The target was an ArsR family transcriptional regulator from Streptomyces. Its binding site spanned several helices, the adjoining loops and a short stretch of strand, mixing nonpolar side chains with polar and charged ones.

Target sequence: MAGPTPPGSQPPSGRQPGRRALSALLGPTRAAVLLIVAHQPDSTTNELAEGIGVSAATISHHTAVLRSSGLITTRRSGGSVHHSLAVPGEVLLSGGGGAEPCT

The binder was an antibody Fv, with this starting sequence: VH: QVQLVQSGAEVKKPGSSVKVSCKASGYDFNNGAISWVRQAPGQGLEWMGRIFPFIERANYAQKFQGRVTITADKSTSTAYMELSSLRSEDTAVYYCARLAFRVPRKGGFDYWGQGTTVTVSS VL: QSVLTQPPSASGTPGQRVTISCSGSSSNIGRAPINWYQQLPGTAPKLLIYDNNPRPRGVPDRFSGSKSGTSASLAISGLQSEDEADYYCAARDSSGVAWVFGGGIKLTVL

Predicted starting complex, target first:
């Protein structure tokens, strides 16, 4: 089971720790994907691409990593791929996986 | 407690622009999402667009594409909606609303600003 | 004209159970959760129901939501005079980025 980005990077201490910690752990684009899926369940790859402003191919790369890490689930429907938050992703976003929300 | 406080009422002439602010408190603004919803007198609710502040990217309803700009200032936890080329049909109450962060499990627009009345008349 | 259709009005008497409907299509209600909002006169909307049936904290259990196919309902049991308001259903549209609201239904409590 592949985890999030290894903890070799240090989150900035004492400043905006929730967002910066999550971005440091996952990388900024992958963190953005996870957060949008957390706000909009059942998002398609194209919806994520439009929401973030990157290519669908880039989104497919990041969702593949998030899926293989167990942070999201994916289903196929009508030629589209739909993504939703999995329980480990909920735990990570609530701070249980080492990311902290901003106070 | 989550609170969204909007700027005061505006009277504008046709052809001008209006910029409404929405100051958020009581939650992590960077992990939230803010939508703008308007309501013309005696009419229903109409979604205009939204922004995710941490990526500073907005998406708009097709009806408003090209006339609306939604921005966020993370340092002040404030979202803005600017509507240009105003017409009398743009007379409405404009609301900001937070799209709930689904951790813990929540959904929908769970907190709304008090609304900002914009009147467009000569 | 809204892609989510609601009757324009409904009425009931105190204590009655009323049901408010919302009709859509496979491209919105059929694929995405429906939310319900109450708007008292002169105030901002308030979330009553999210994800088809859960209630946010503070919303009384006499408000309940359901969804079947491309239709959704909000039921209000034990109707009270303060329930006189406009009620809106909402869902993401076929693009998956935008939100749409029903046209609203004015509930009068007689």
């Amino acid at each position: 089971m592949a985890g999030p980005t290894p903890p070799g990077s240090q989150p900035p201490s004492g400043r905006q720790p929730g967002r910066r910690a999550l971005s440091a752990l996952l990388g900024p684009t992958r963190a953005a994907v996870l957060l949008i899926v957390a706000h909009q369940p059942d998002s398609t790859t194209n919806e994520l691409a439009e929401g973030i402003g990157v290519s669908a191919a880039t989104i497919s790369h990041h969702t593949a990593v998030l899926r293989s890490s167990g942070l999201i689930t994916t289903r196929r429907s009508g030629g589209s791929v739909h993504h939703s938050l999995a329980v480990p992703g909920e735990v990570l976003l609530s701070g249980g996986g080492g990311a902290e929300p901003c106070t | 407690q989550v609170q969204l406080v909007q700027s005061g009422a505006e009277v504008k002439k046709p052809g001008s622009s209006v910029k409404v602010s929405c100051k958020a408190s009581g939650y992590d603004f960077n992990n939230g999402a803010i939508s703008w919803v308007r309501q013309a007198p005696g009419q229903g609710l109409e979604w205009m667009g939204r922004i995710f502040p941490f990526i500073e990217r907005a998406n708009y309803a097709q009806k408003f594409q090209g006339r609306v700009t939604i921005t966020a200032d993370k340092s002040t936890s404030t979202a803005y909606m600017e509507l240009s080329s105003l017409r009398s049909e743009d007379t409405a109450v404009y609301y900001c609303a937070r799209l709930a962060f689904r951790v813990p499990r929540k959904g929908g627009f769970d907190y709304w600003g008090q609304g900002t009345t914009v009147t467009v008349s000569s | 004209q809204s892609v989510l259709t609601q009757p324009p009005s409904a009425s009931g008497t105190p204590g009655q159970r009323v049901t408010i409907s919302c009709s859509g299509s496979s491209s919105n209600i059929g694929r995405a959760p429906i939310n319900w909002y109450q708007q008292l006169p002169g105030t901002a909307p308030k979330l009553l129901i999210y994800d088809n049936n859960p209630r946010p904290r503070g919303v009384p259990d006499r408000f309940s939501g359901s969804k079947s196919g491309t239709s959704a309902s909000l039921a209000i049991s034990g109707l009270q005079s303060e329930d006189e308001a406009d009620y809106y259903c909402a869902a993401r549209d076929s693009s998956g980025v935008a939100w749409v609201f029903g046209g609203g239904i004015k509930l009068t409590v007689l």

Heavy- and light-chain residues carry the prefixes H: and L:, target residues carry none, and numbering is sequential along each chain. All structures and binding outcomes described here were computed, not measured. Each variant was built on and compared with the best design so far, called the reference.

Predicted binding by the H:D28T/H:N30T variant, altered in CDR-H1, far surpassed that of the starting design. H:D28 had lacked a steady partner, whereas H:T28 packed against Q16 and formed hydrogen bonds with it, as suits a residue bearing both methyl and hydroxyl groups. H:T30 lay against R19, as the asparagine had. The pose shifted, bringing H:N31 to L35 and the P17 backbone while drawing H:F101 away from L35 and L93. Neither mutation was tested alone, and both entered the reference.

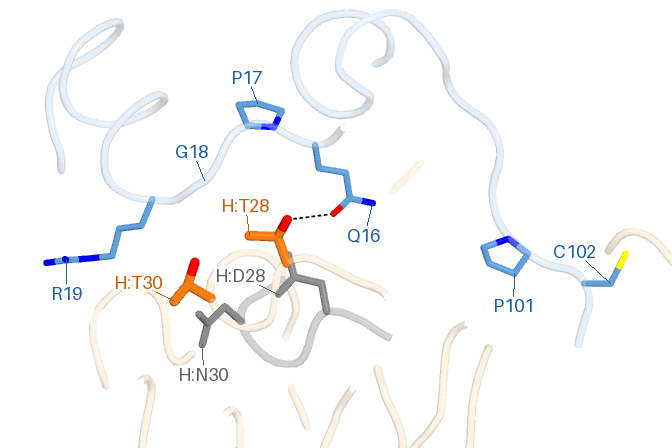
H:D28T and H:N30T near Q16, P17 and R19, with old side chains gray, new ones orange and target residues blue. Throughout, dashed lines are the polar contacts of just the one model drawn; the text counts only contacts that most of the models share.

The modelled binding of the L:S95Y variant fell far below that of the reference. This CDR-L3 serine had only grazed E47 and E50, yet with tyrosine no reliable pose emerged. Such faint contacts did not explain the loss.

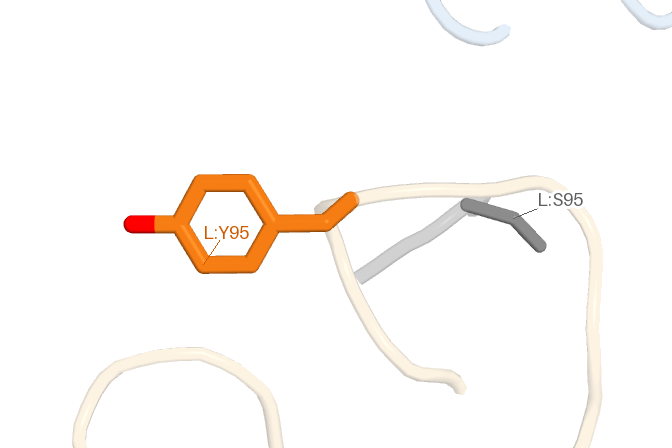
L:S95Y, with no target residue near enough to draw.

With L:S95R included, the binder was expected to underperform the reference badly. Although E47 and E50 had bordered the serine, arginine found no lasting partner. The pose moved, and H:N31 lost its hold on P17 and L35. Nearby acidic groups were thus no guarantee of a salt bridge.

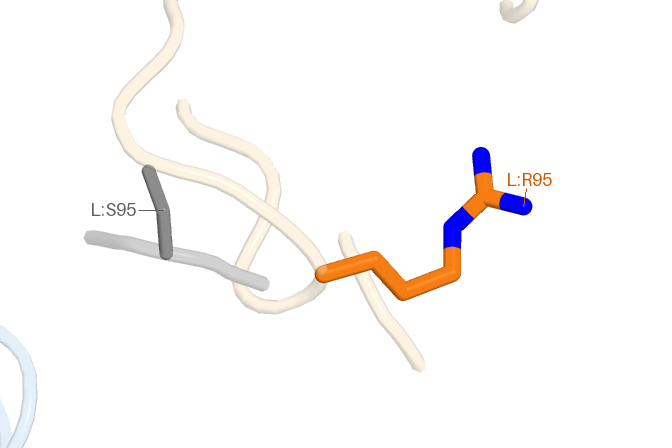
L:S95R, with the earlier binder superposed on the new pose.

Benchmarked against the reference, the H:I55H/H:D110F variant ranked far lower for predicted binding. H:I55 in CDR-H2 had made nonpolar contact with I52, while H:D110 in CDR-H3 had sat near the like charge of E100. Despite removing that possible repulsion, the variant could not be placed with confidence, and the effects of its mutations could not be separated.

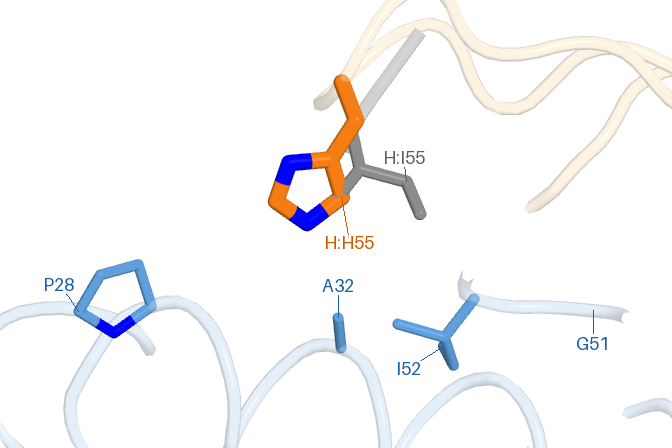
H:I55H, overlaid on the earlier pose near A32, G51 and I52.

H:Y27S in CDR-H1 produced much looser computed binding than the reference showed. The tyrosine had made only marginal contact with Q16, but serine left the pose uncertain. The ring may have supported the shape of the loop, since its target contacts offered little explanation.

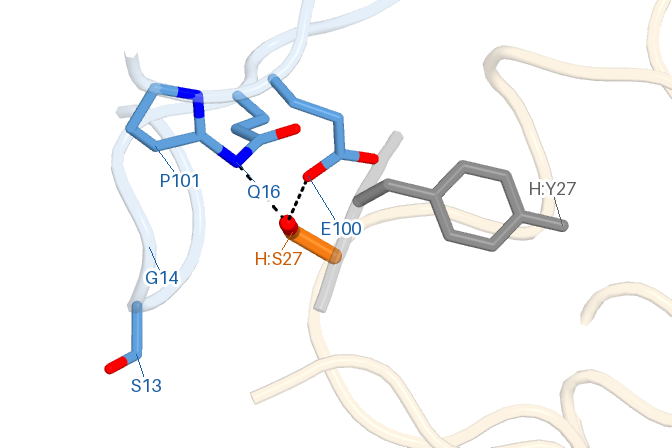
H:Y27S near S13, G14 and Q16.

Predicted binding by the H:F101V variant trailed far behind that of the reference. The CDR-H3 phenylalanine had rested against the helical residues A38 and H39, and valine yielded no dependable pose. The shorter side chain presumably supplied less packing surface.

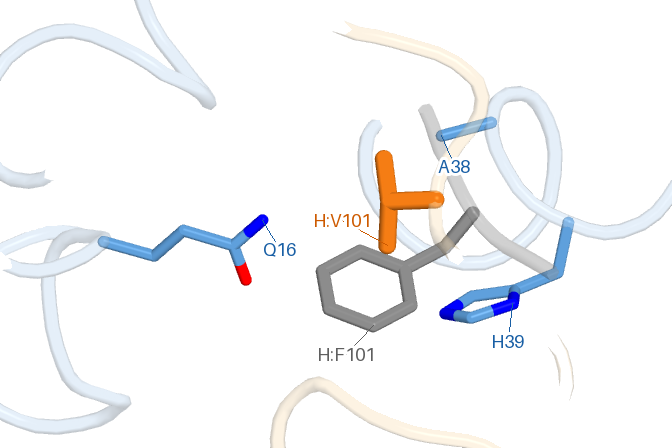
H:F101V near Q16, A38 and H39.

The H:L99D variant greatly underperformed the reference in modelled binding. H:L99, at the base of CDR-H3, had also packed against H39, and with aspartate no well-defined complex was obtained. A carboxylate, which is costly to strip of water, was probably a poor substitute for that nonpolar surface.

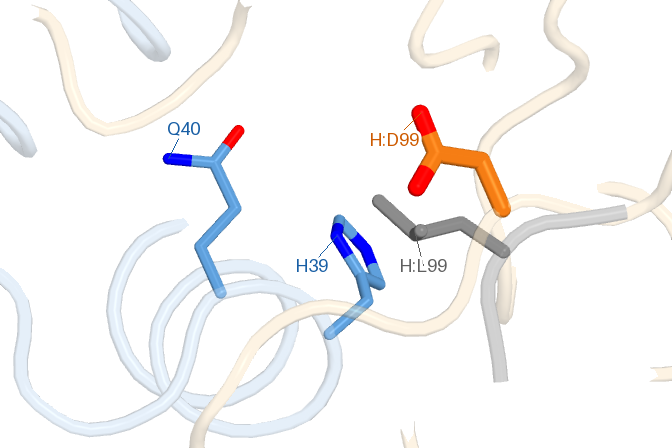
H:L99D, overlaid on the earlier pose beside H39 and Q40.

With H:N31I and H:L99F included, the binder was predicted to fall well short of the reference. H:N31 had touched L35 and hydrogen-bonded to the P17 backbone, and H:L99 had contacted H39. The new pose was unresolved. Loss of the polar amide, crowding by the larger ring, or both could have been responsible.

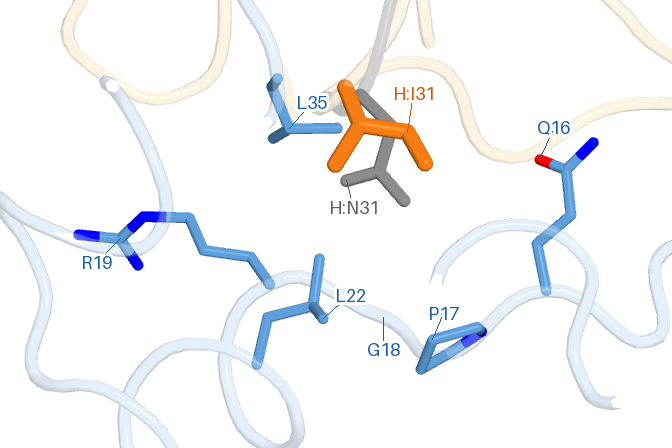
H:N31I, overlaid on the earlier pose near P17, R19 and L35.

Set against the reference, the H:Y27R variant ranked much lower for computed binding. Arginine replaced a ring that had scarcely reached Q16, and no trustworthy pose resulted. Since neither a small polar residue nor a long charged one could stand in, a structural role for the tyrosine seemed plausible.

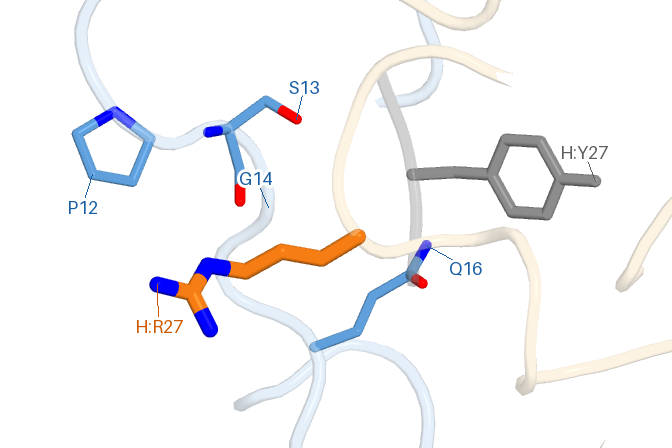
H:Y27R, overlaid on the earlier pose near S13, G14 and Q16.

H:I55E, compared with the reference, produced far looser predicted binding. It put a charge where isoleucine had lain against I52, and the binder's placement became doubtful. This suggested a preference for nonpolar contact, consistent with the earlier variant containing H:I55H.

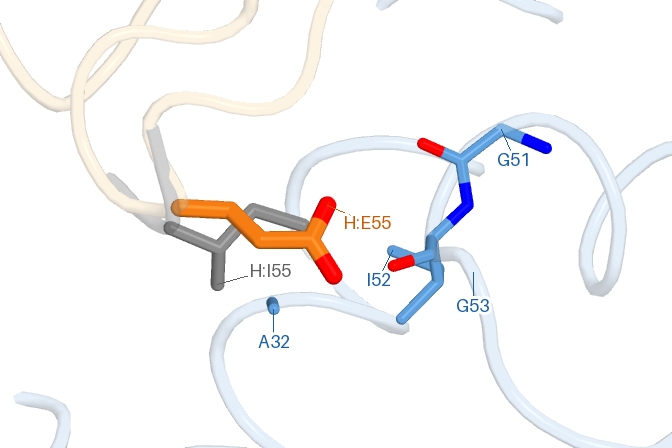
H:I55E, overlaid on the earlier pose near G51, I52 and G53.

Modelled binding by the H:G107T variant surpassed that of the reference. The CDR-H3 glycine had only skimmed A38, H39 and P41, whereas threonine offered a side chain to pack against the P41 ring. In the adjusted pose, H:F101 reached L85 and L93, and H:A33 met H39. The added packing apparently outweighed losses that included the hydrogen bond from H:N59 to E50. The mutation was carried forward.

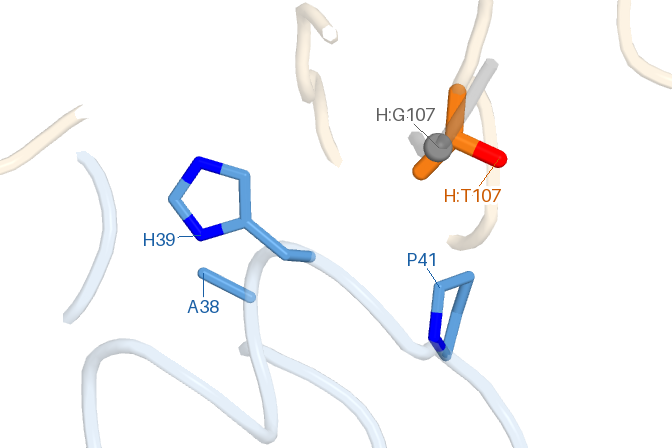
H:G107T beside A38, H39 and P41.

The L:S95E variant's predicted binding was far poorer than that of the new reference. Serine had brushed E47, but glutamate made no stable contact, and a shift in pose separated H:F54 from L22 and H:N31 from L35. Charge repulsion could not account for the similar results with tyrosine and arginine, so a need for a small residue was the simpler inference.

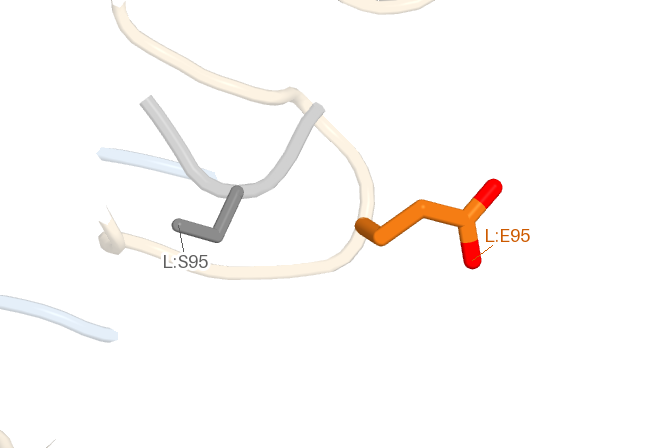
L:S95E, with the earlier binder superposed on the new pose.

Carrying H:G32H and H:F52S, the binder was expected to bind much more weakly than the reference. H:G32 in CDR-H1 had hardly touched H39, while H:F52 in CDR-H2 had packed against I36. The variant gave no credible pose. Removal of the aromatic ring was a plausible cause, although neither mutation was isolated.

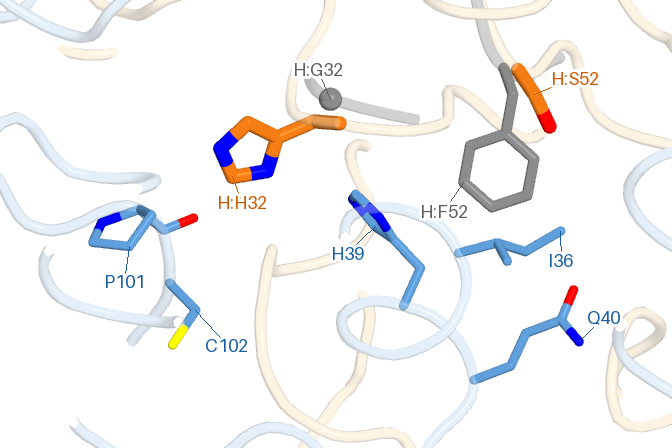
H:G32H and H:F52S, overlaid on the earlier pose near I36, H39 and Q40.

Benchmarked against the reference, the H:G32Y variant ranked far higher for predicted binding. Where glycine had merely approached H39, tyrosine both packed against Q16 and hydrogen-bonded to it. A broad ring tipped with a hydroxyl probably complemented the glutamine's methylene groups and amide. As the pose shifted, H:A33 traded its packing against H39 for a backbone hydrogen bond, and H:F101 lost contact with L85. This variant became the reference.

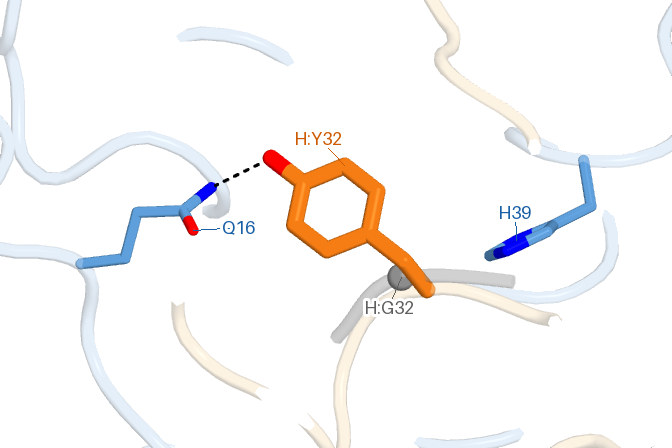
H:G32Y with Q16 and H39.

H:R57T together with H:L99Q produced much looser modelled binding than the reference showed. H:R57 in CDR-H2 had formed a salt bridge with E50, hydrogen-bonded to its backbone and lain along I52 and G53. Threonine lacked that charge and reach, while glutamine put a polar group where leucine had met H39. No reliable pose was found, and either mutation could have contributed.

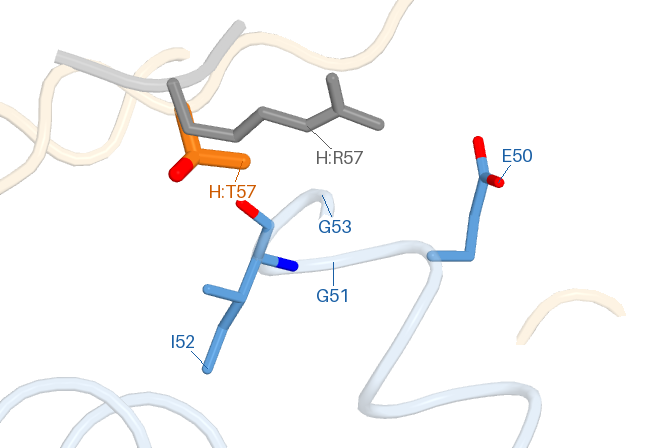
H:R57T, overlaid on the earlier pose near E50, I52 and G53.

When H:F101V was introduced into the updated reference, predicted binding trailed that of its parent. Phenylalanine had contacted A38, H39 and L93; valine kept A38 and H39 but missed L93. A defined pose survived in this background, yet a new contact between H:Y111 and P101 evidently did not make up for the ring's greater surface.

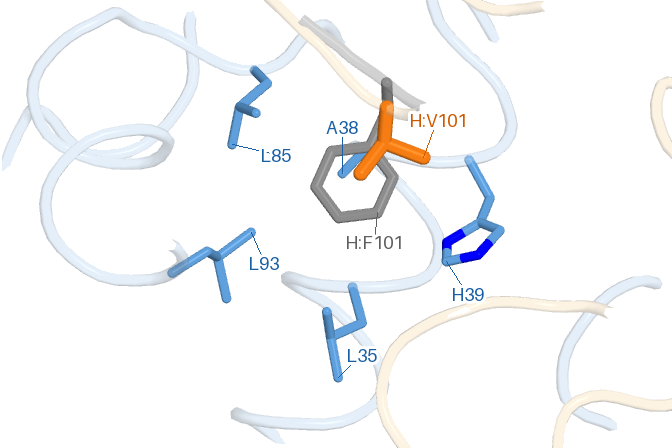
H:F101V among A38, H39, L85 and L93.

The H:F54R variant's computed binding fell far short of the reference. This CDR-H2 phenylalanine had nestled among R19, L22, A31, A32 and L35. Arginine instead lay against I36 and G51 in a different pose, suggesting that the largely nonpolar helical patch did not accommodate its charge.

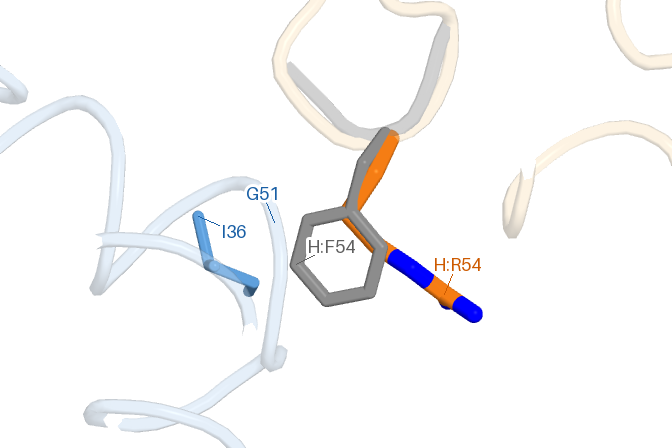
H:F54R near I36 and G51, with the earlier binder superposed on the new pose.

With H:F54I and L:R55N included, the binder was predicted to underperform the reference by a wide margin. Of the phenylalanine's partners, isoleucine retained only L35, while in CDR-L2 the asparagine lost the arginine's faint contact with T103. The pose shifted, disrupting CDR-H1 contacts with Q16, P17 and R19. Hydrophobicity alone may have been insufficient to replace H:F54, though a contribution from L:R55N could not be excluded.

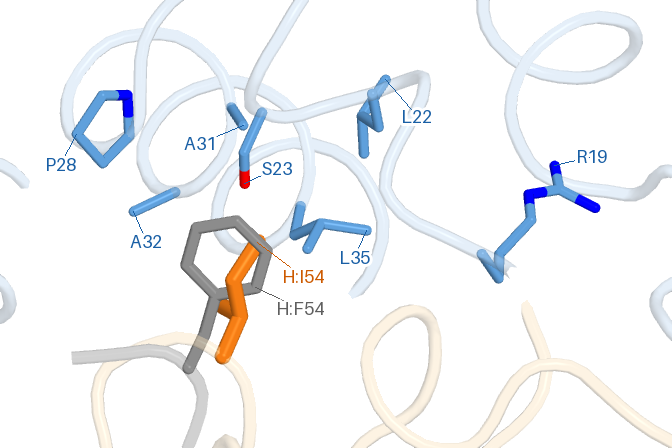
H:F54I near R19, L22, A31, A32 and L35.

The best design overall combined H:D28T, H:N30T, H:G32Y and H:G107T. It ranked far above the start for predicted binding, and its interface was modelled with confidence.

Final sequence: VH: QVQLVQSGAEVKKPGSSVKVSCKASGYTFTNYAISWVRQAPGQGLEWMGRIFPFIERANYAQKFQGRVTITADKSTSTAYMELSSLRSEDTAVYYCARLAFRVPRKTGFDYWGQGTTVTVSS VL: QSVLTQPPSASGTPGQRVTISCSGSSSNIGRAPINWYQQLPGTAPKLLIYDNNPRPRGVPDRFSGSKSGTSASLAISGLQSEDEADYYCAARDSSGVAWVFGGGIKLTVL

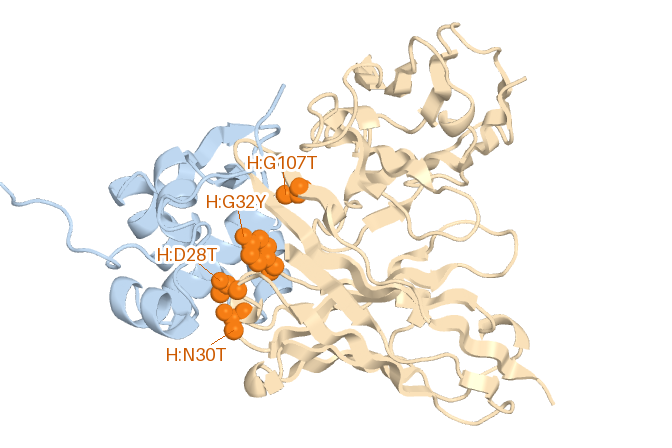
The final complex, with the target pale blue, the binder pale orange and side chains that differ from the start as orange spheres.

The predictions favored a nonpolar heavy-chain core against the target's helices. Aromatic rings suited H:F54, beside L22, A31, A32 and L35, and H:F101, across A38, H39 and L93. H:F52 added a ring against L35, I36 and H39, though it was never varied alone. Aliphatic side chains suited H:I55 against I52 and H:L99 against H39.

Around this core, the models favored residues able both to pack and to hydrogen-bond: H:T28 and H:Y32 at Q16, and H:N31 at P17 and L35. A compact threonine at H:T107 supplied packing against P41. H:R57 and H:R102 paired with E50 and E90, respectively, and L:R92 engaged Q40 and P41, although the individual worth of these arginines was not established.

The predictions disfavored charges in the nonpolar core, smaller replacements for its rings, and larger residues in place of L:S95. They also favored keeping H:Y27, despite its slight contact with the target.